# Fitting a nanobody to an archaeal Lrp/AsnC regulator

How does a binder grip a surface that water already serves well? On this target, an archaeal Lrp/AsnC family transcriptional regulator, a helix runs into a loop, presenting glutamates and exposed backbone beside a small hydrophobic patch. A binder that covers those polar groups has to replace the hydrogen bonds they make with water.

Target sequence: MAAIDEHDSVATAIVLISTKPGFEKSISETLSEMSEVVESMVLFGEYDAYCKIVMPDFTSLSSFILHKIRTIDGVISTTTLTAAASHQ

Starting nanobody: QLQLVESGGGLVQAGGSLRLSCTASGRRFVLGWFRQGPGKEREFVARITKSGKSTYYADSVKGRFTISRDNAKNTLYLQMNSLKSEDTAVYYCAAIFYSDSDSVEAVDSWGKGTRVTVSS

Co-folded model of the target and the binder:
Amino acid sequence: MAAIDEHDSVATAIVLISTKPGFEKSISETLSEMSEVVESMVLFGEYDAYCKIVMPDFTSLSSFILHKIRTIDGVISTTTLTAAASHQ
Amino acid sequence: QLQLVESGGGLVQAGGSLRLSCTASGRRFVLGWFRQGPGKEREFVARITKSGKSTYYADSVKGRFTISRDNAKNTLYLQMNSLKSEDTAVYYCAAIFYSDSDSVEAVDSWGKGTRVTVSS
């Protein structure tokens, strides 16, 4: 069993989220329930919400964004910033 | 590394009840219980979301077992009622990485286990 939390080889991303008006809180709450999401919050400004995700590899990361984040009710679009280096 | 420590196992008569506890530092993971009976593979029992709002159960335990968590105390619970001899197993607390999965492969970290023996 792989221990994702310990690793210098995991794929980490910041996902910036645009939401339908009024969905910011529900989206952030949904994200906060998932183990794959290490941090989430509602934002003011250009984007409406943010999350940080950790996955075992970039294929898993892309799949999670496509199938688990973009499918949340109220998500209009996502912008992914993939970590170039880990500070762990 | 998440630290998971189970307690509460023991010997109990069929039809009885037992409550398992697991100390699980932090709110990082969906938490769950798995069990391994004699000569069997480790199997999913229940999981609970990070906030504790949503729970999911294996069919074999629905209506008899209740999973809960107290995030202020960093404690996961499994209340086991109407116990049957087939519930005899080592019960493992688990930090589940793939949040909507019942598979042992979805588990990030395991506890050491606590033994439950149901006498008939």

All structures and binding outcomes here are computer predictions, not measurements. Residues are numbered sequentially along each chain, without an antibody numbering scheme. Each design makes two mutations in the template, meaning the best nanobody so far, so an outcome belongs to the pair.

## Around the target's Ser35 loop

What happens when the starting nanobody receives V30S/V107W?

Result: It is predicted to bind much more weakly. In the template, the backbone of Val30 hydrogen-bonds to target Ser35, while Val107 has no consistent partner. The mutant cannot be placed reliably on the target, so the effects of a polar serine and a bulky tryptophan cannot be separated.

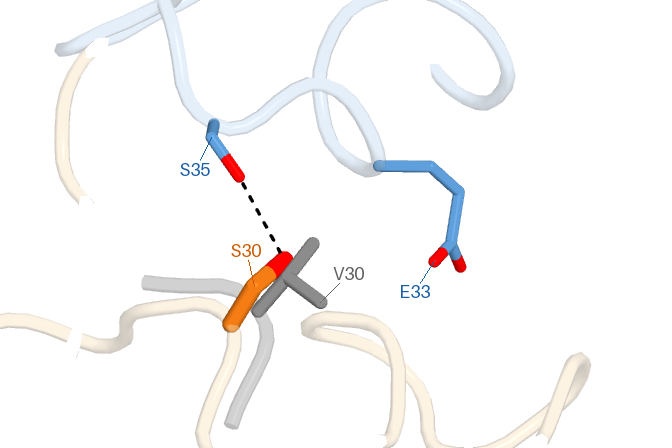
V30S near target Glu33 and Ser35, with the old side chain in gray, the new one in orange and target residues in blue. In every panel, a dashed line is a polar contact in that particular model; a bond that most other predictions lack is treated as absent in the text.

How does F29R/E105D fare?

Result: The pair is predicted to be deleterious. Binder position 29 only grazes target Ser35 before and after, and neither acid at 105 makes a lasting contact. However, binder Arg28 loses its hydrogen bond to the Ser35 backbone, perhaps because an adjacent arginine unsettles the binder's loop.

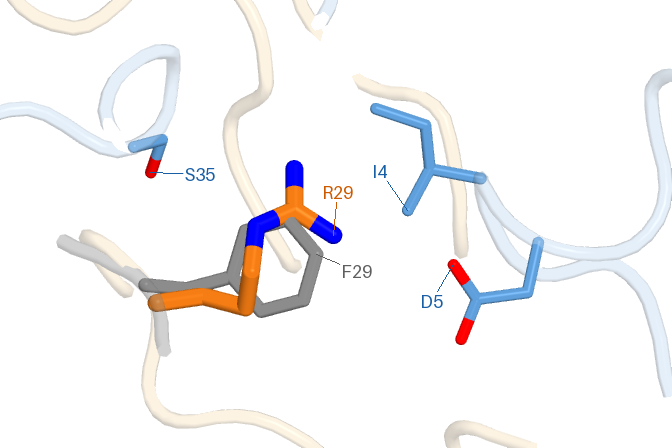
F29R with target Ile4, Asp5 and Ser35.

What about F29V/K50T?

Result: This is a poorer predicted binder. Binder Lys50 donates hydrogen bonds to the backbone of target Ser32, Met34 and Val37, whereas the shorter threonine engages only target Glu33. The nanobody shifts: its Val29 rests against target Ser35, and its Arg27 takes over Arg28's hydrogen bond while touching target Val38. These gains apparently cannot replace lysine's reach.

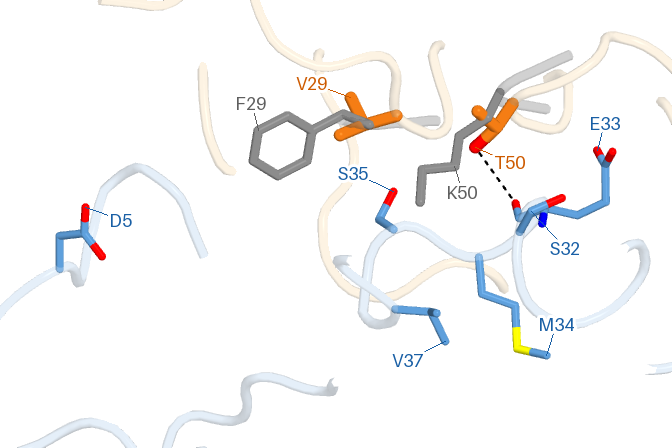
K50T and F29V with target Ser32 through Ser35 and Val37.

## The hydrophobic patch and Glu33

What do two leucines, I96L/F97L, do?

Result: Predicted binding is weaker. The template's Ile96 bonds through its backbone to target Ser35, and its Phe97 lies against target Met55 and Pro56. The mutant has no dependable binding arrangement. Both positions stay hydrophobic, which suggests that shape matters too.

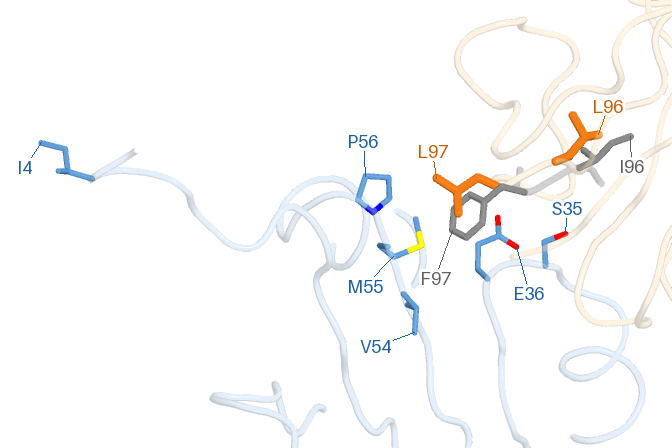
F97L and I96L with target Ser35, Met55 and Pro56.

How does the nanobody respond to F29D/Y98M?

Result: It becomes a much poorer predicted binder. Two binder rings disappear: Phe29, at the edge of target Ser35, and Tyr98, which covers target Met55 and Pro56. Flexible methionine may cover them less well, but the modelled complex is too uncertain to show this.

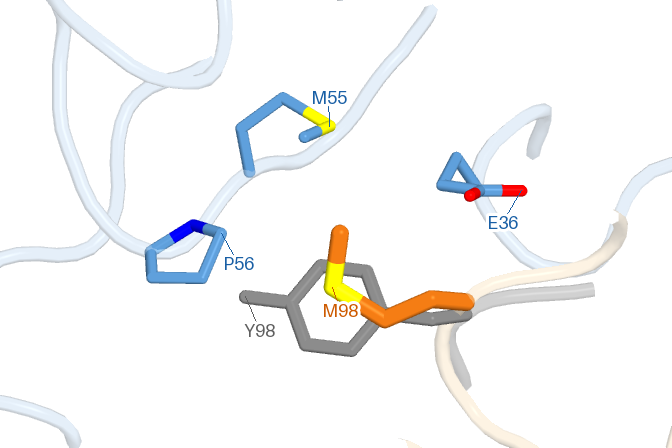
Y98M with target Glu36, Met55 and Pro56.

What follows from adding positive charge with T49K/E105N?

Result: The change is predicted to be strongly deleterious. Binder Thr49 nestles against target Glu33 and hydrogen-bonds to it, while Glu105 has no regular contact. Lysine might seem a natural partner for glutamate, yet it may be too long here. No trustworthy placement emerges to check that idea.

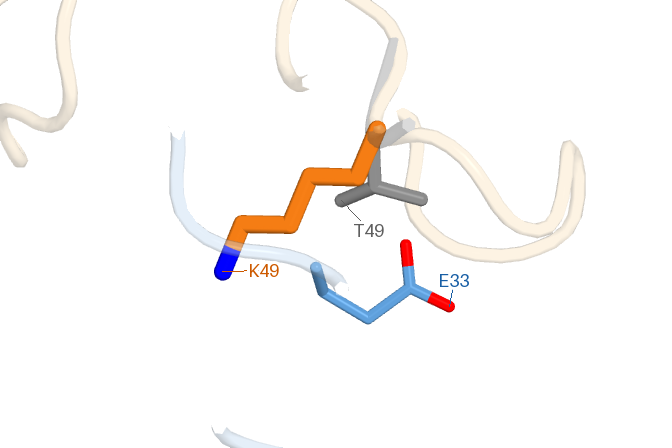
T49K beside target Glu33, with the variant overlaid on the template's pose.

What is the effect of S51T/F97D?

Result: Much weaker binding is predicted, with no clear position for the nanobody. In the template, Ser51 bonds to target Glu33 through both backbone and side chain. Threonine keeps a hydroxyl, but Asp97 puts a charge where a ring met target Met55 and Pro56, plausibly the harsher change.

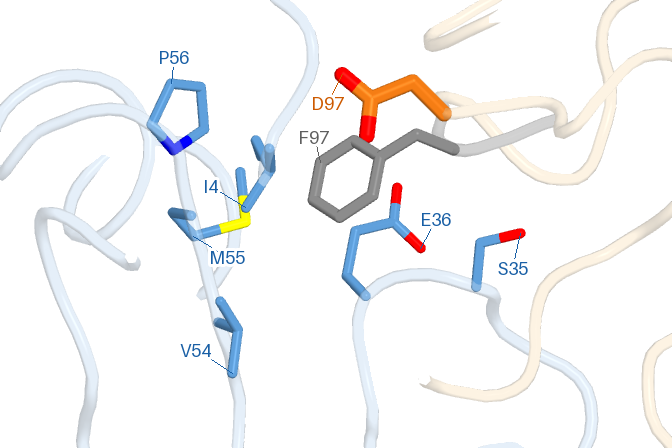
F97D with target Glu36, Val54, Met55 and Pro56.

And I96F/Y98K?

Result: This design is a far poorer predicted binder, and its contacts cannot be assigned. A ring at binder position 96 might disturb the backbone bond to target Ser35, while Lys98 offers a charged chain to nonpolar target Met55 and Pro56. The starting nanobody remains the template.

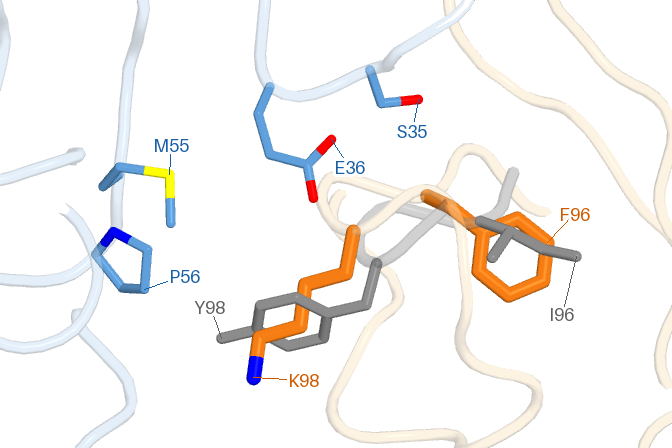
Y98K and I96F with target Ser35, Glu36, Met55 and Pro56.

What does S51H/D108A change?

Result: The nanobody is predicted to bind more tightly, and both mutations enter the template. His51 keeps serine's hydrogen bonds to target Glu33 and adds packing against Ser32 and Glu33, as a polar ring can. Binder Lys53 now engages Glu33 too, and Lys50 bonds to it backbone to backbone.

Binder position 108 merely brushes the target's N-terminus either way. The new contacts point toward His51, although removing a negative charge near an acidic target could also help.

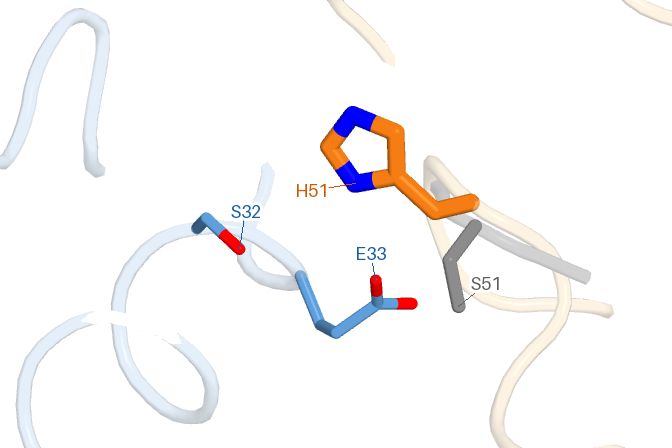
S51H with target Ser32 and Glu33.

On this template, what does H51S/F97V do?

Result: It is predicted to be strongly deleterious, leaving no credible docked arrangement. Reverting to serine removes the ring beside target Ser32 and Glu33. Meanwhile, this template's Phe97 touches target Ile4, Glu36, Val54, Met55 and Pro56, a spread that valine is probably too small to span.

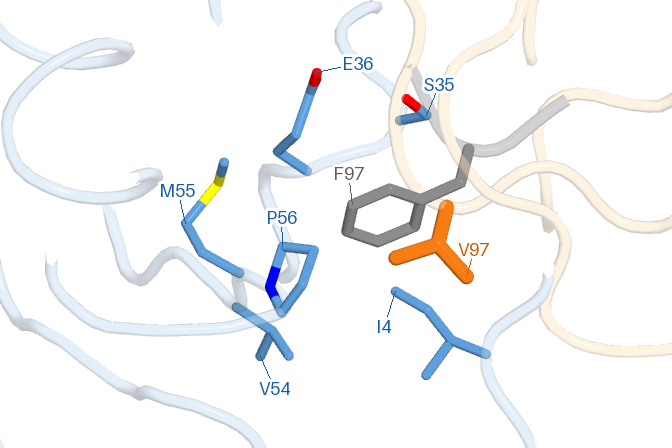
F97V with target Ile4, Glu36, Val54, Met55 and Pro56.

How does V30N/F97K compare?

Result: Predicted binding is far weaker. Asparagine could in principle keep binder Val30's backbone bond to target Ser35, but the mutant's placement is unresolved. Lys97 would bring a charge into mostly nonpolar surroundings, a cost that nearby target Glu36 may not offset.

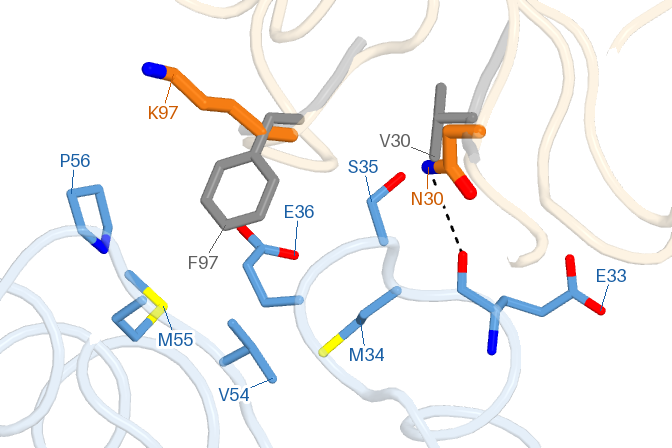
F97K and V30N with target Ser35, Glu36, Met55 and Pro56.

## The flanking helices and the loop

What comes of K53L/S99G?

Result: The design is a poorer predicted binder. Leu53 preserves the binder's contacts with target Glu33 and also touches Glu29. Gly99, however, only skims target Glu36, where serine bonded to Ser35 and Glu36 and rested against Met34. Binder Tyr98 also leaves target Met55, and Arg27 replaces Arg28 at target Ser35. Glycine may loosen the binder's loop as well as removing a hydroxyl.

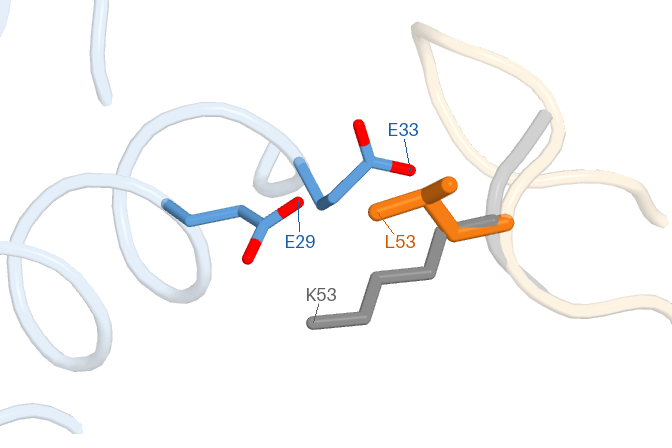
K53L with target Glu29 and Glu33.

What if the mutations are K53F/F97L?

Result: The nanobody is predicted to bind more weakly. Phe53 contacts target Glu33 much as lysine does. Leu97 still reaches target Ile4 and Pro56 but misses Glu36, Val54 and Met55, consistent with a branched chain covering less than a flat ring. Binder Arg28 also loses its bond to target Ser35.

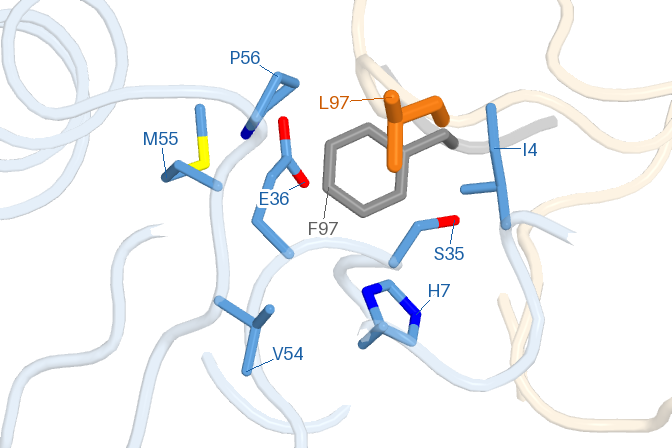
F97L with target Ile4, Glu36, Val54, Met55 and Pro56.

Where does V30N/K50Y lead?

Result: It gives a much poorer predicted binder with no well-defined placement. Tyrosine is unlikely to reproduce the bonds from binder Lys50's ammonium group to the backbone of target Ser32, Met34 and Val37. Binder Asn30, replacing the valine beside target Ser35, may contribute as well.

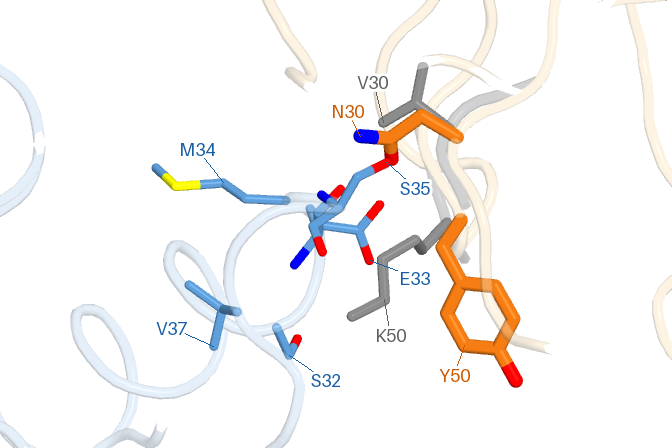
K50Y and V30N overlaid on the template's pose, with target Ser32 through Ser35 and Val37.

How does R28T/S99H turn out?

Result: The pair is predicted to be beneficial and is carried forward. His99 gives up serine's bond to target Ser35 but keeps the Glu36 hydrogen bonds and the Met34 contact, adding packing against target Glu36 and Lys68.

Thr28 lets go of the target, while binder Arg27 takes over the Ser35 backbone bond and His51 gains one to the backbone of target Ser32. Histidine again seems to add surface while still satisfying a glutamate, though the rearrangement around Thr28 may share the credit.

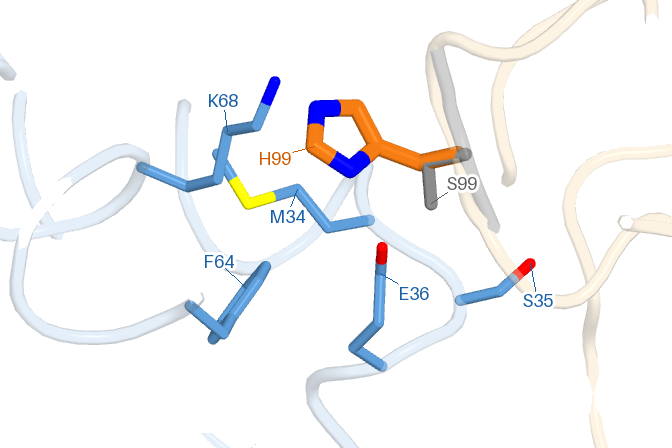
S99H with target Met34, Glu36, Phe64 and Lys68.

## The helix end and the Pro56 patch

What does K50H/F97V do to the updated template?

Result: It is predicted to bind far more weakly, and no reliable complex emerges. Histidine lacks the reach and steady charge that binder Lys50 brings to the target backbone, and valine lacks Phe97's breadth across the hydrophobic patch. Either loss could be responsible.

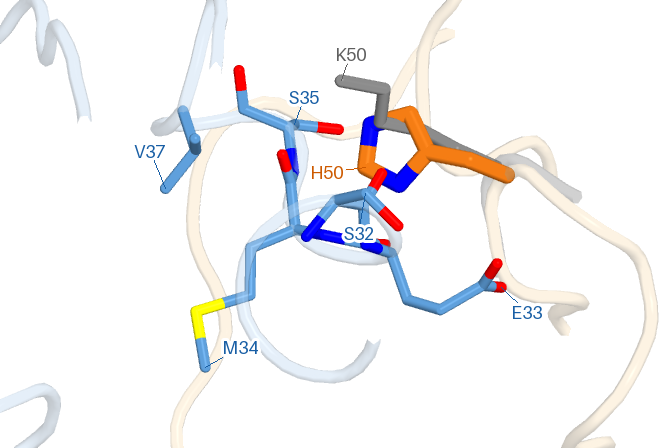
K50H overlaid on the template's pose, with target Ser32, Glu33, Met34 and Val37.

What happens with F97Y/V107A?

Result: The mutations are predicted to be strongly deleterious. Tyr97 keeps target Ile4, Glu36 and Pro56 but loses Val54 and Met55, and binder Tyr98 also slips off Met55. New packing by binder Arg27 on target Val38 and binder Val30 on target Ser35 does not compensate. The added hydroxyl may fit the patch badly. Position 107 has no stable target contact either way, but could support the binder's loop.

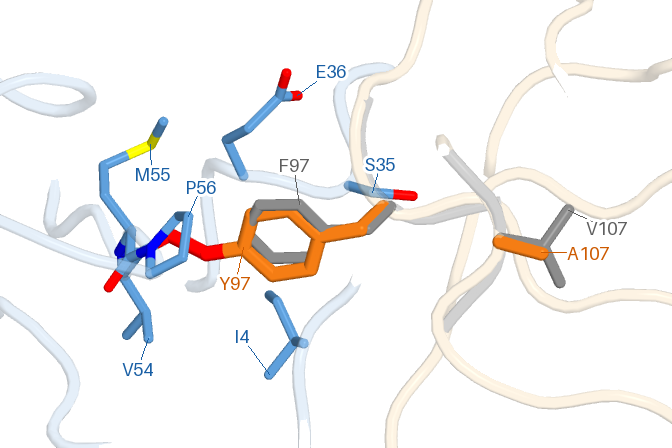
F97Y and V107A with target Ile4, Val54, Met55 and Pro56.

What do two hydroxyl side chains, V30S/H51T, bring?

Result: Much weaker binding is predicted. Ser30 keeps the backbone bond to target Ser35 and adds a side-chain bond, and binder His99 now touches Ser35 too. Thr51 still holds target Glu33 but loses Ser32. Binder Lys53 also releases Glu33, and Lys50 loses its backbone-to-backbone bond there. An extra hydrogen bond seems poor compensation for this thinner network.

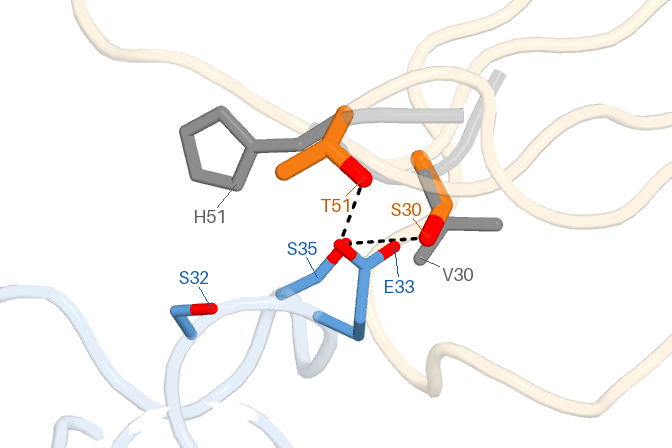
H51T and V30S with target Ser32, Glu33 and Ser35.

How does V30A/F97T perform?

Result: It is a far poorer predicted binder, so the template stands. Ala30 retains the backbone bond to target Ser35, but Thr97 abandons the hydrophobic patch and scarcely reaches target Ser35 and Glu36. Binder Lys50 stops packing against target Ser32 and Met34, although Arg27 gains contact with target Val38. Lost packing is the likely explanation.

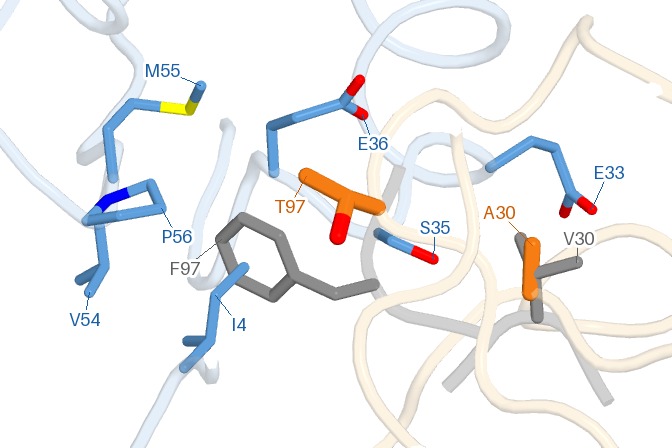
F97T and V30A with target Ser35, Glu36, Met55 and Pro56.

## What the interface asks of a binder

The best design carries R28T/S51H/S99H/D108A. It is predicted to bind much more tightly than the starting nanobody, with moderate confidence in the modelled interface.

Its sequence: QLQLVESGGGLVQAGGSLRLSCTASGRTFVLGWFRQGPGKEREFVARITKHGKSTYYADSVKGRFTISRDNAKNTLYLQMNSLKSEDTAVYYCAAIFYHDSDSVEAVASWGKGTRVTVSS

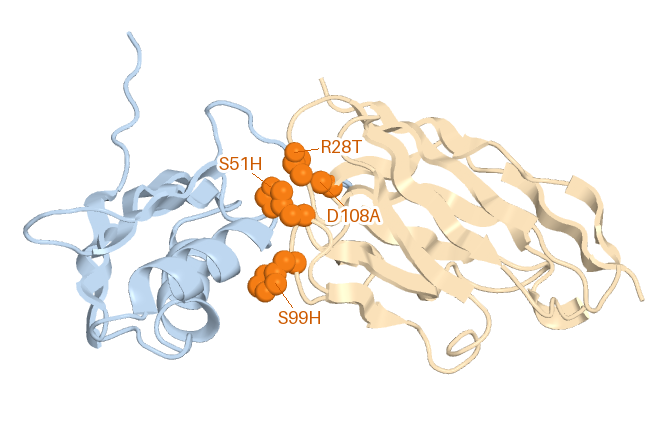
The whole final complex, with the target in pale blue, the binder in pale orange and side chains that differ from the start as orange spheres.

At the target's helix end, the predictions favor hydrogen-bond donors of suitable length. Binder Lys50 reaches the target backbone, Thr49 and His51 hold target Glu33, and Lys53 forms a salt bridge with target Glu29. Nearby, binder His99 bonds to and packs against target Glu36, while Asp100 pairs with target Lys68. Target Ser35 is held by binder Arg27 and the backbones of Val30 and Ile96.

On the hydrophobic patch, the predictions favor the aromatic rings of binder Phe97 and Tyr98. Every design replacing Phe97 fares worse, even with tyrosine, as does every design replacing Val30 or Lys50. Because mutations come in pairs, these preferences are inferences. They argue against small or charged residues on the patch, against sacrificing lysine's reach, and against assuming that positive charge alone suits an acidic site.